Engineer: The target is the phenylalanyl-tRNA synthetase alpha subunit from Flavobacteriaceae: MRKDIDIPEVTDVHIAIVREWNTEYEWFDWYAYVINERKLPIEMVMVVSKGSDGQRKTATMRHAFPVVGPRDSQKVELIQAEVLEFDNQFDLSFFCEGKLYDKSFRFPKGSVTEKTIGKLPLLEAKGAMAQ

The starting nanobody, numbered sequentially, is: QVQLQESGGGLVQAGGSLRLSCAASGSLSSYPRAGWYRQAPGKEREFVATISRRGSTYYADSVKGRFTISRDNAKNTVYLQMNSLKPEDTAVYYCAVASYDDGRNRYTKRYWGQGTQVTVSS

The predicted pose of the binder on its target:
Amino acid sequence: MRKDIDIPEVTDVHIAIVREWNTEYEWFDWYAYVINERKLPIEMVMVVSKGSDGQRKTATMRHAFPVVGPRDSQKVELIQAEVLEFDNQFDLSFFCEGKLYDKSFRFPKGSVTEKTIGKLPLLEAKGAMAQ
Amino acid sequence: QVQLQESGGGLVQAGGSLRLSCAASGSLSSYPRAGWYRQAPGKEREFVATISRRGSTYYADSVKGRFTISRDNAKNTVYLQMNSLKPEDTAVYYCAVASYDDGRNRYTKRYWGQGTQVTVSS
Repeated sequence: MRKDIDIPEVTDVHIAIVREWNTEYEWFDWYAYVINERKLPIEMVMVVSKGSDGQRKTATMRHAFPVVGPRDSQKVELIQAEVLEFDNQFDLSFFCEGKLYDKSFRFPKGSVTEKTIGKLPLLEAKGAMAQ
Repeated sequence: QVQLQESGGGLVQAGGSLRLSCAASGSLSSYPRAGWYRQAPGKEREFVATISRRGSTYYADSVKGRFTISRDNAKNTVYLQMNSLKPEDTAVYYCAVASYDDGRNRYTKRYWGQGTQVTVSS
């Protein structure tokens, strides 16, 4: 075990909620993505998502990805429109160059709408970056 | 399994209005997404409008500002109000809903109605 001083700051890796055409169902849906703007791959990526409105909670979802390549992105999960009415938190961890990184990303309730989305790095679709 | 029945189609002059209805055989509130699609002769089916369970809507650019989708969960019905109709709106209009698995956080199946013909004459 290393002491907590070995937890470096997360830079150039983001969580976004993206409006994307669902080709199977032929409508737009919202998806969570990991966006890796680093020039190196990130490895052993774990995303844990949960939402709350103070009383109710969404199911905790856990997603693992062996690698997200340099300057690339990874779709994580579908986010139903009703879930955007919750405060949503995504806990991200990954390794890069043998170092462990982790960070919590948040989307306040009501912060992700058709009117609030914009351009994202590395993606053609529009969305919102986590805070 | 839900069954969907569209109604309200017909012949209308350009500039006119029609209101389509889609009656669901079961509880519409069980389906987080509902939508309208259309297929013109010789063309592929295309998206028209969707509505979420809580009422968030999205429209194809070609109908935005002229069409309004709505849903009434108490009546188990989805509506499409079509105003300022144009000849290019002529198509068979289909209603669809999708079931959802909350535990797996994904859609599982999409159900279609039989369609209703809308014909807009110039």

Analyst: All structures and binding outcomes here are computed rather than measured.

Engineer: What do alanine in place of Tyr58, isoleucine in place of Arg104 and serine in place of Thr108 do to the binder's affinity?

Analyst: They lower predicted affinity sharply, and the variant cannot be placed reliably. Alanine cannot reproduce Tyr58's packing against target Arg19, Phe28 and Glu114. The other two positions had little contact, though their effects aren't separable.

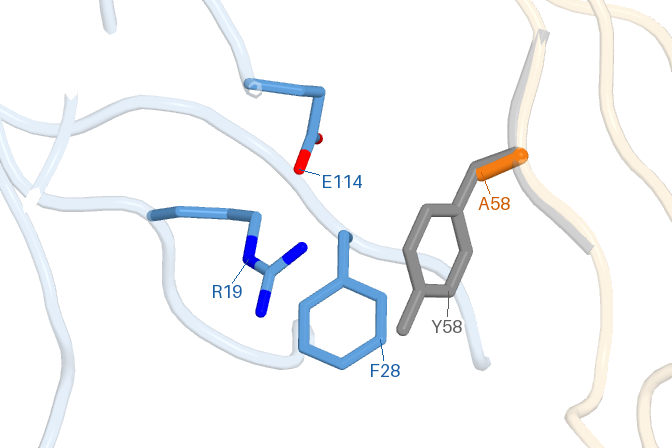
Alanine (orange) in place of Tyr58 (gray), overlaid on the earlier pose beside target Arg19, Phe28 and Glu114 (blue). These views use one predicted model apiece and draw its polar contacts as dashes; only those that persist from model to model count as bonds in the text.

Engineer: Do glycine in place of Arg33, isoleucine in place of Tyr100 and lysine in place of Tyr107 tighten or loosen the modelled complex?

Analyst: They loosen it greatly, leaving no dependable pose. Arg33 and Tyr107 both engaged target Trp27 and Asp29, while Tyr100 covered target Leu78 and Gln80, so several anchors probably vanish together.

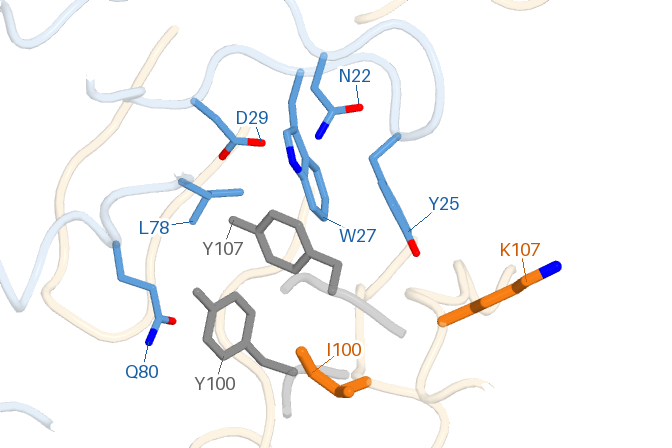
Lysine in place of Tyr107 and isoleucine in place of Tyr100, overlaid on the earlier pose near target Trp27 and Leu78.

Engineer: Any binding benefit from phenylalanine in place of Tyr100?

Analyst: Yes, a predicted benefit, and this variant becomes the reference. The CDR3 ring still rests on target Leu78 and Gln80, although binder Asn105 loses its hydrogen bond to target Glu77. Shedding the hydroxyl may suit the nonpolar leucine.

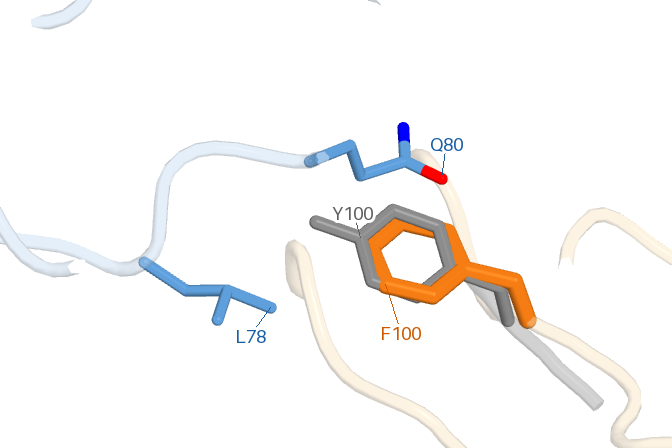
Phenylalanine in place of Tyr100, beside target Leu78 and Gln80.

Engineer: What does glycine in place of Asn105 do to affinity?

Analyst: It lowers predicted affinity. Asn105's hydrogen bond to the target's Leu78 backbone goes, as does binder Thr108's to target Tyr25. Glycine may also make CDR3 floppier.

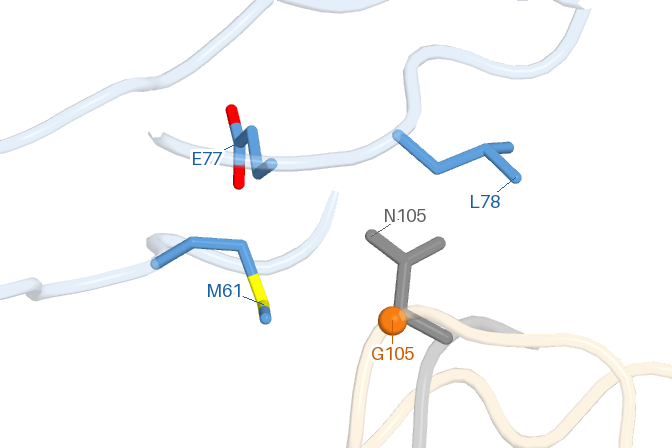
Glycine in place of Asn105, near target Glu77 and Leu78.

Engineer: Do aspartate in place of Tyr58, tyrosine in place of Asp102 and tryptophan in place of Tyr107 tighten or loosen the complex?

Analyst: They tighten the modelled complex greatly, giving a new reference. Trp107 keeps target Tyr25 and Trp27, trades Leu78 for Gln80 and hydrogen-bonds to Asp29. Binder Asp58 and Lys64 form salt bridges with target Arg19 and Glu114 respectively, while Tyr102 stays peripheral. No single mutation can take the credit.

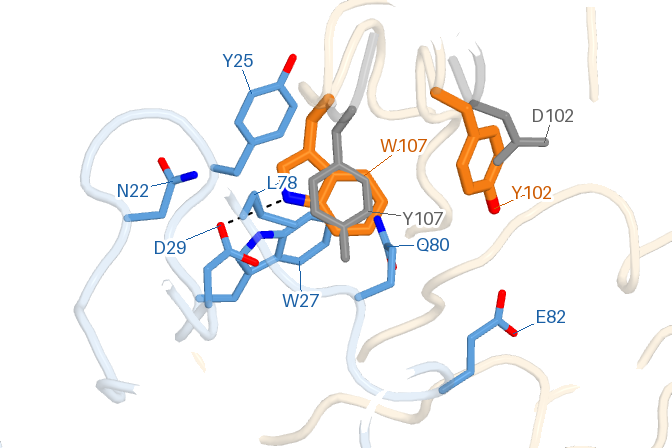
Tryptophan in place of Tyr107 and tyrosine in place of Asp102, near target Trp27, Asp29 and Gln80.

Engineer: Any benefit from tyrosine in place of both Asp58 and Phe100, with glycine in place of Asn105?

Analyst: None. They're a large predicted liability. Both new salt bridges disappear, along with the hydrogen bond to target Leu78. Tyr100 and Gly105 have each already fared worse individually.

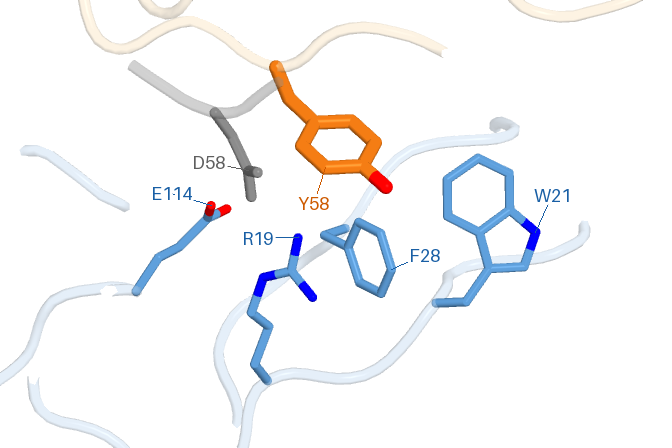
Tyrosine in place of Asp58, near target Arg19, Phe28 and Glu114.

Engineer: What does isoleucine in place of Phe100 do to affinity?

Analyst: Predicted affinity falls steeply. Isoleucine reaches target Gln80 but not Leu78, which also loses packing from binder Asn105. A short, branched chain apparently cannot span this patch.

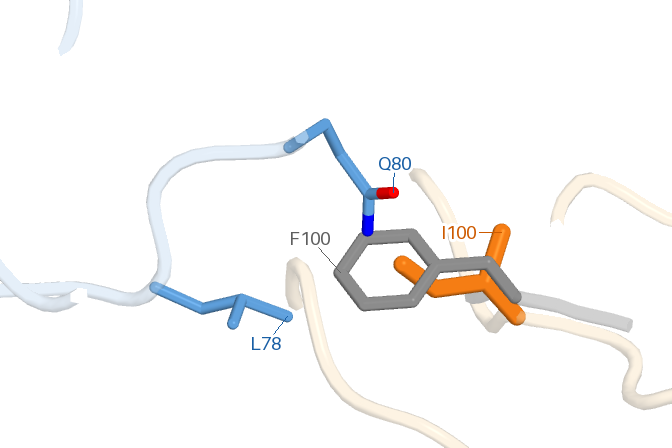
Isoleucine in place of Phe100, beside target Leu78 and Gln80.

Engineer: Do valine in place of Thr50, histidine in place of Arg53 and tyrosine in place of Asn105 tighten or loosen things?

Analyst: They loosen the modelled complex. Val50 still meets target Trp27, but His53 offers target Glu82 a hydrogen bond instead of a salt bridge, and Tyr105 lies against target Leu78 without bonding to its backbone. Either polar loss could matter.

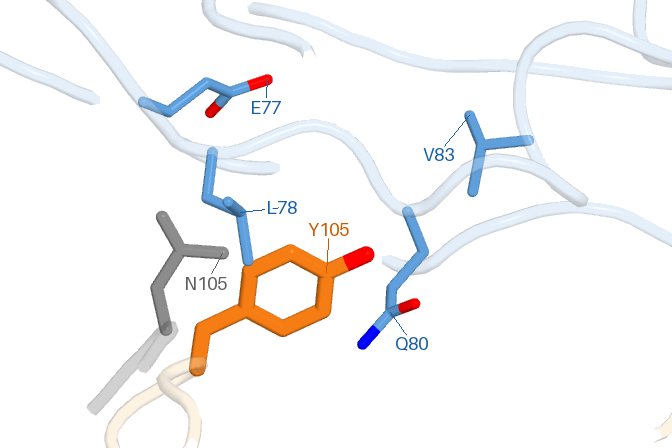
Tyrosine in place of Asn105, near target Leu78 and Gln80.

Engineer: Any benefit from lysine in place of Arg33?

Analyst: No predicted benefit, no harm, so the reference stands. Lysine preserves this CDR1 position's packing on target Trp27, hydrogen bond to the Phe28 backbone and salt bridge with Asp29. Either long, positive side chain seems sufficient.

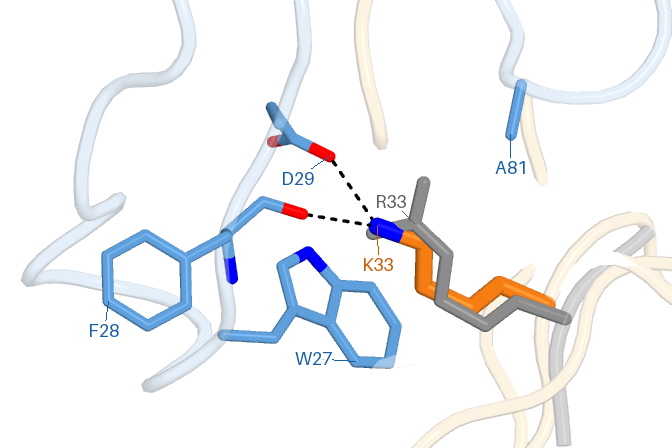
Lysine in place of Arg33, beside target Trp27, Phe28 and Asp29.

Engineer: What do phenylalanine in place of Arg33, glutamate in place of Ser52 and tryptophan in place of Arg53 do to affinity?

Analyst: They lower it in the model, and the pose changes. Salt bridges to target Asp29 and Glu82 vanish, and the new rings settle around target Met44, Met46 and Ala64, with Glu52 unengaged. The positive charges probably helped orient the binder.

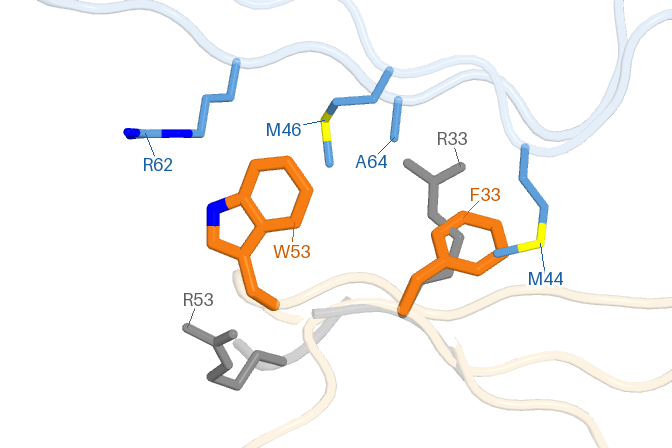
Phenylalanine in place of Arg33 and tryptophan in place of Arg53, with the old binder overlaid on the new pose near target Met44, Met46 and Ala64.

Engineer: Do phenylalanine in place of Tyr31, lysine in place of Arg33 and glycine in place of Arg54 tighten or loosen the complex?

Analyst: They tighten it in the model, and all three enter the reference. Arg54 touched target Glu82 but sat near target Arg56, so glycine may relieve repulsion. Phe31 has no lasting contact, and Lys33 was neutral alone. Binder Pro32, Ala98 and Arg110 also gain contacts, so the cause remains uncertain.

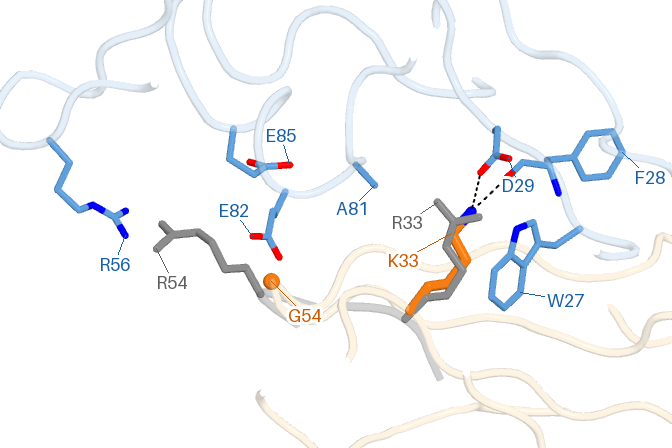
Lysine in place of Arg33 and glycine in place of Arg54, near target Asp29, Arg56 and Glu82.

Engineer: Any benefit from methionine in place of Trp107?

Analyst: None. It's a major predicted liability. Methionine retains target Tyr25 and Trp27 but loses Asp29, Leu78 and Gln80. The site seems to need tryptophan's breadth and hydrogen-bond donor.

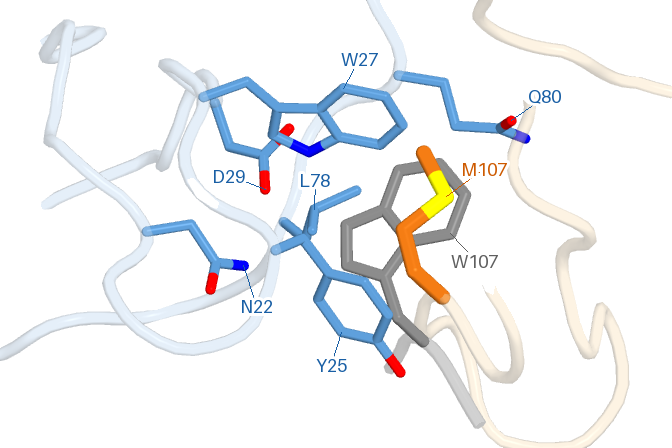
Methionine in place of Trp107, near target Tyr25, Trp27 and Asp29.

Engineer: What do proline in place of Ala98, arginine in place of Lys109 and serine in place of Arg110 do to affinity?

Analyst: Predicted affinity drops sharply. Serine loses Arg110's hydrogen bonds to the target's Glu24 and Tyr25 backbone and its salt bridge with Glu26, plausibly the main cost. Pro98 also releases target Tyr25, while position 109 makes little contact either way.

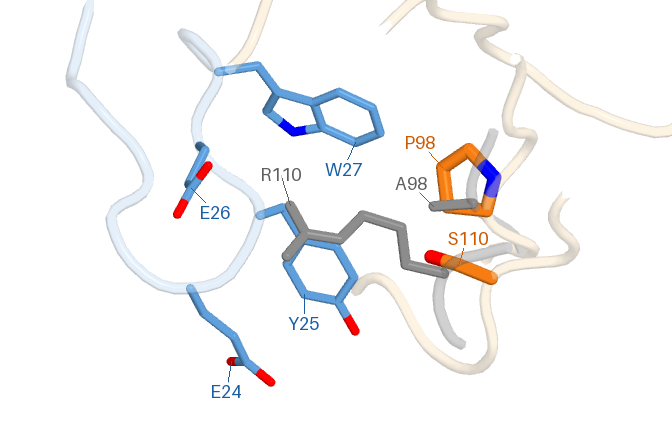
Serine in place of Arg110 and proline in place of Ala98, beside target Glu24 through Trp27.

Engineer: Do methionine in place of Phe100, serine in place of Thr108 and asparagine in place of Lys109 tighten or loosen the complex?

Analyst: They loosen the modelled complex, although these positions keep their contacts. Binder Arg53 loses its salt bridge with target Glu82, and new CDR2 hydrogen bonds there may not compensate. The missing ring could also count.

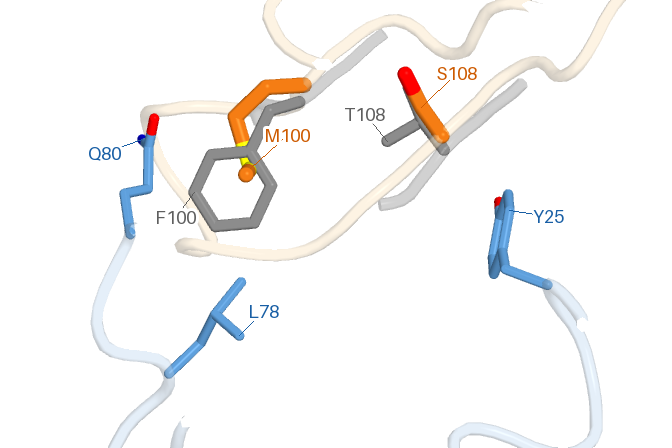
Methionine in place of Phe100 and serine in place of Thr108, near target Tyr25, Leu78 and Gln80.

Engineer: Any benefit from tyrosine in place of Asp58 alone?

Analyst: Neither benefit nor harm is predicted, so Asp58 stays. Packing on target Phe28 and Glu114 seems to offset the lost salt bridges to Arg19 and Glu114. That suggests Asp58 didn't drive the earlier large gain.

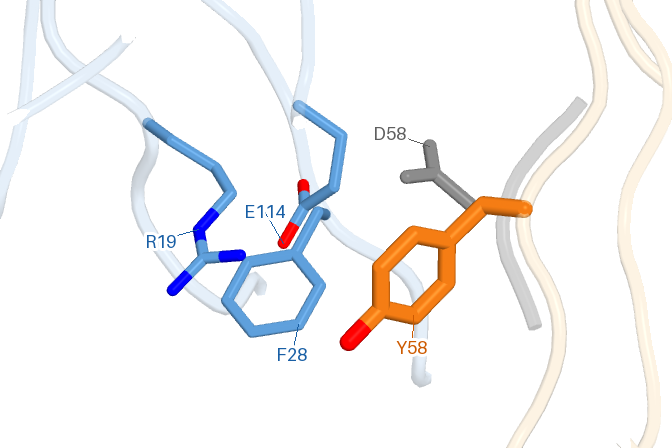
Tyrosine in place of Asp58, beside target Arg19, Phe28 and Glu114.

Engineer: What do arginine in place of Lys33, tryptophan in place of Ser99 and tyrosine in place of Phe100 do to affinity?

Analyst: They lower predicted affinity greatly. Positions 33 and 100 keep their partners and Trp99 finds none, while binder Pro32 and Arg53 lose packing. The contacts don't explain so large a drop.

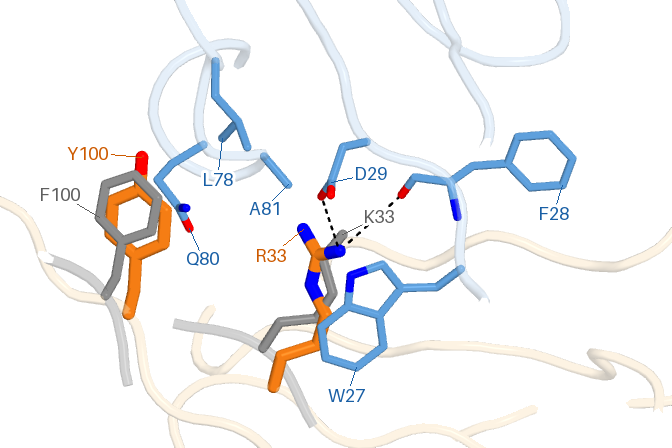
Arginine in place of Lys33 and tyrosine in place of Phe100, near target Asp29, Leu78 and Gln80.

Engineer: Does arginine in place of Phe100 tighten or loosen the complex?

Analyst: It loosens the modelled complex greatly, despite keeping both partners and hydrogen-bonding to target Leu78's backbone. Binder Arg53 and Asn105 lose packing, and a charge probably suits the leucine's surface poorly.

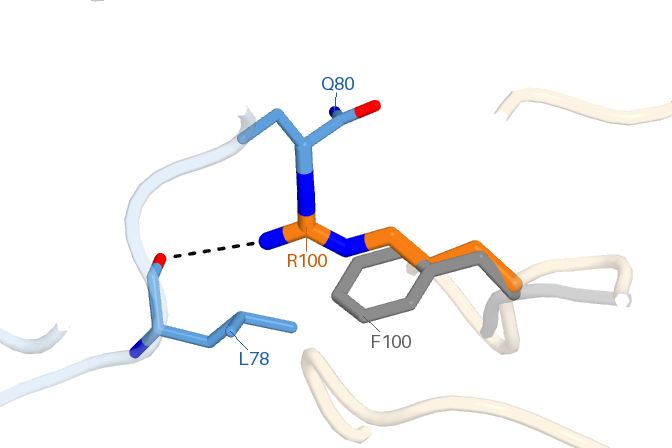
Arginine in place of Phe100, beside target Leu78 and Gln80.

Engineer: Any benefit from lysine in place of Pro32, asparagine in place of Asp58 and leucine in place of Phe100?

Analyst: None. The predicted penalty is large. Lys32 only grazes target Gln80, Asn58 reduces the salt bridge with target Arg19 to a hydrogen bond, and Leu100, like isoleucine, misses target Leu78. Binder Arg53's salt bridge also goes.

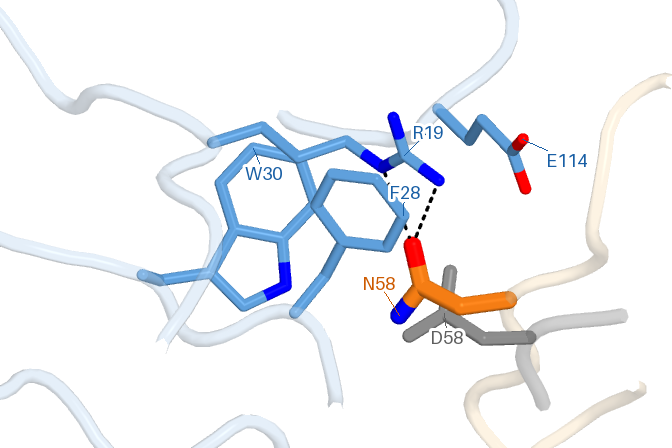
Asparagine in place of Asp58, near target Arg19 and Glu114.

Engineer: Which design is best overall?

Analyst: The reference carrying Phe31, Lys33, Gly54, Asp58, Phe100, Tyr102 and Trp107. It has a confidently modelled interface and far better predicted binding than the start: QVQLQESGGGLVQAGGSLRLSCAASGSLSSFPKAGWYRQAPGKEREFVATISRGGSTDYADSVKGRFTISRDNAKNTVYLQMNSLKPEDTAVYYCAVASFDYGRNRWTKRYWGQGTQVTVSS

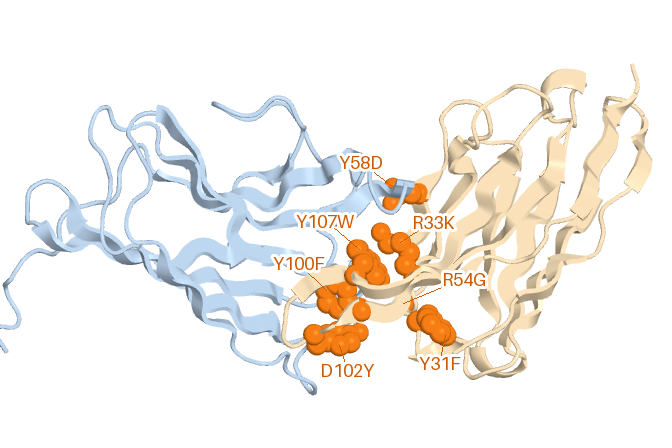
The final complex, target pale blue and binder pale orange, with mutated side chains as orange spheres.

Engineer: What does this target want from a binder?

Analyst: The predictions favor two CDR3 rings: tryptophan at 107 across target Tyr25, Trp27 and Asp29, and phenylalanine at 100 on target Leu78 and Gln80, supported by Asn105. They also favor positive side chains at 33, 53 and 110, facing target Asp29, Glu82 and Glu26 respectively. Position 58 accepts aspartate or tyrosine. They disfavor aliphatic, charged or hydroxyl-bearing replacements at 100, methionine at 107, glycine at 105 and, more tentatively, positive charge at 54 near target Arg56.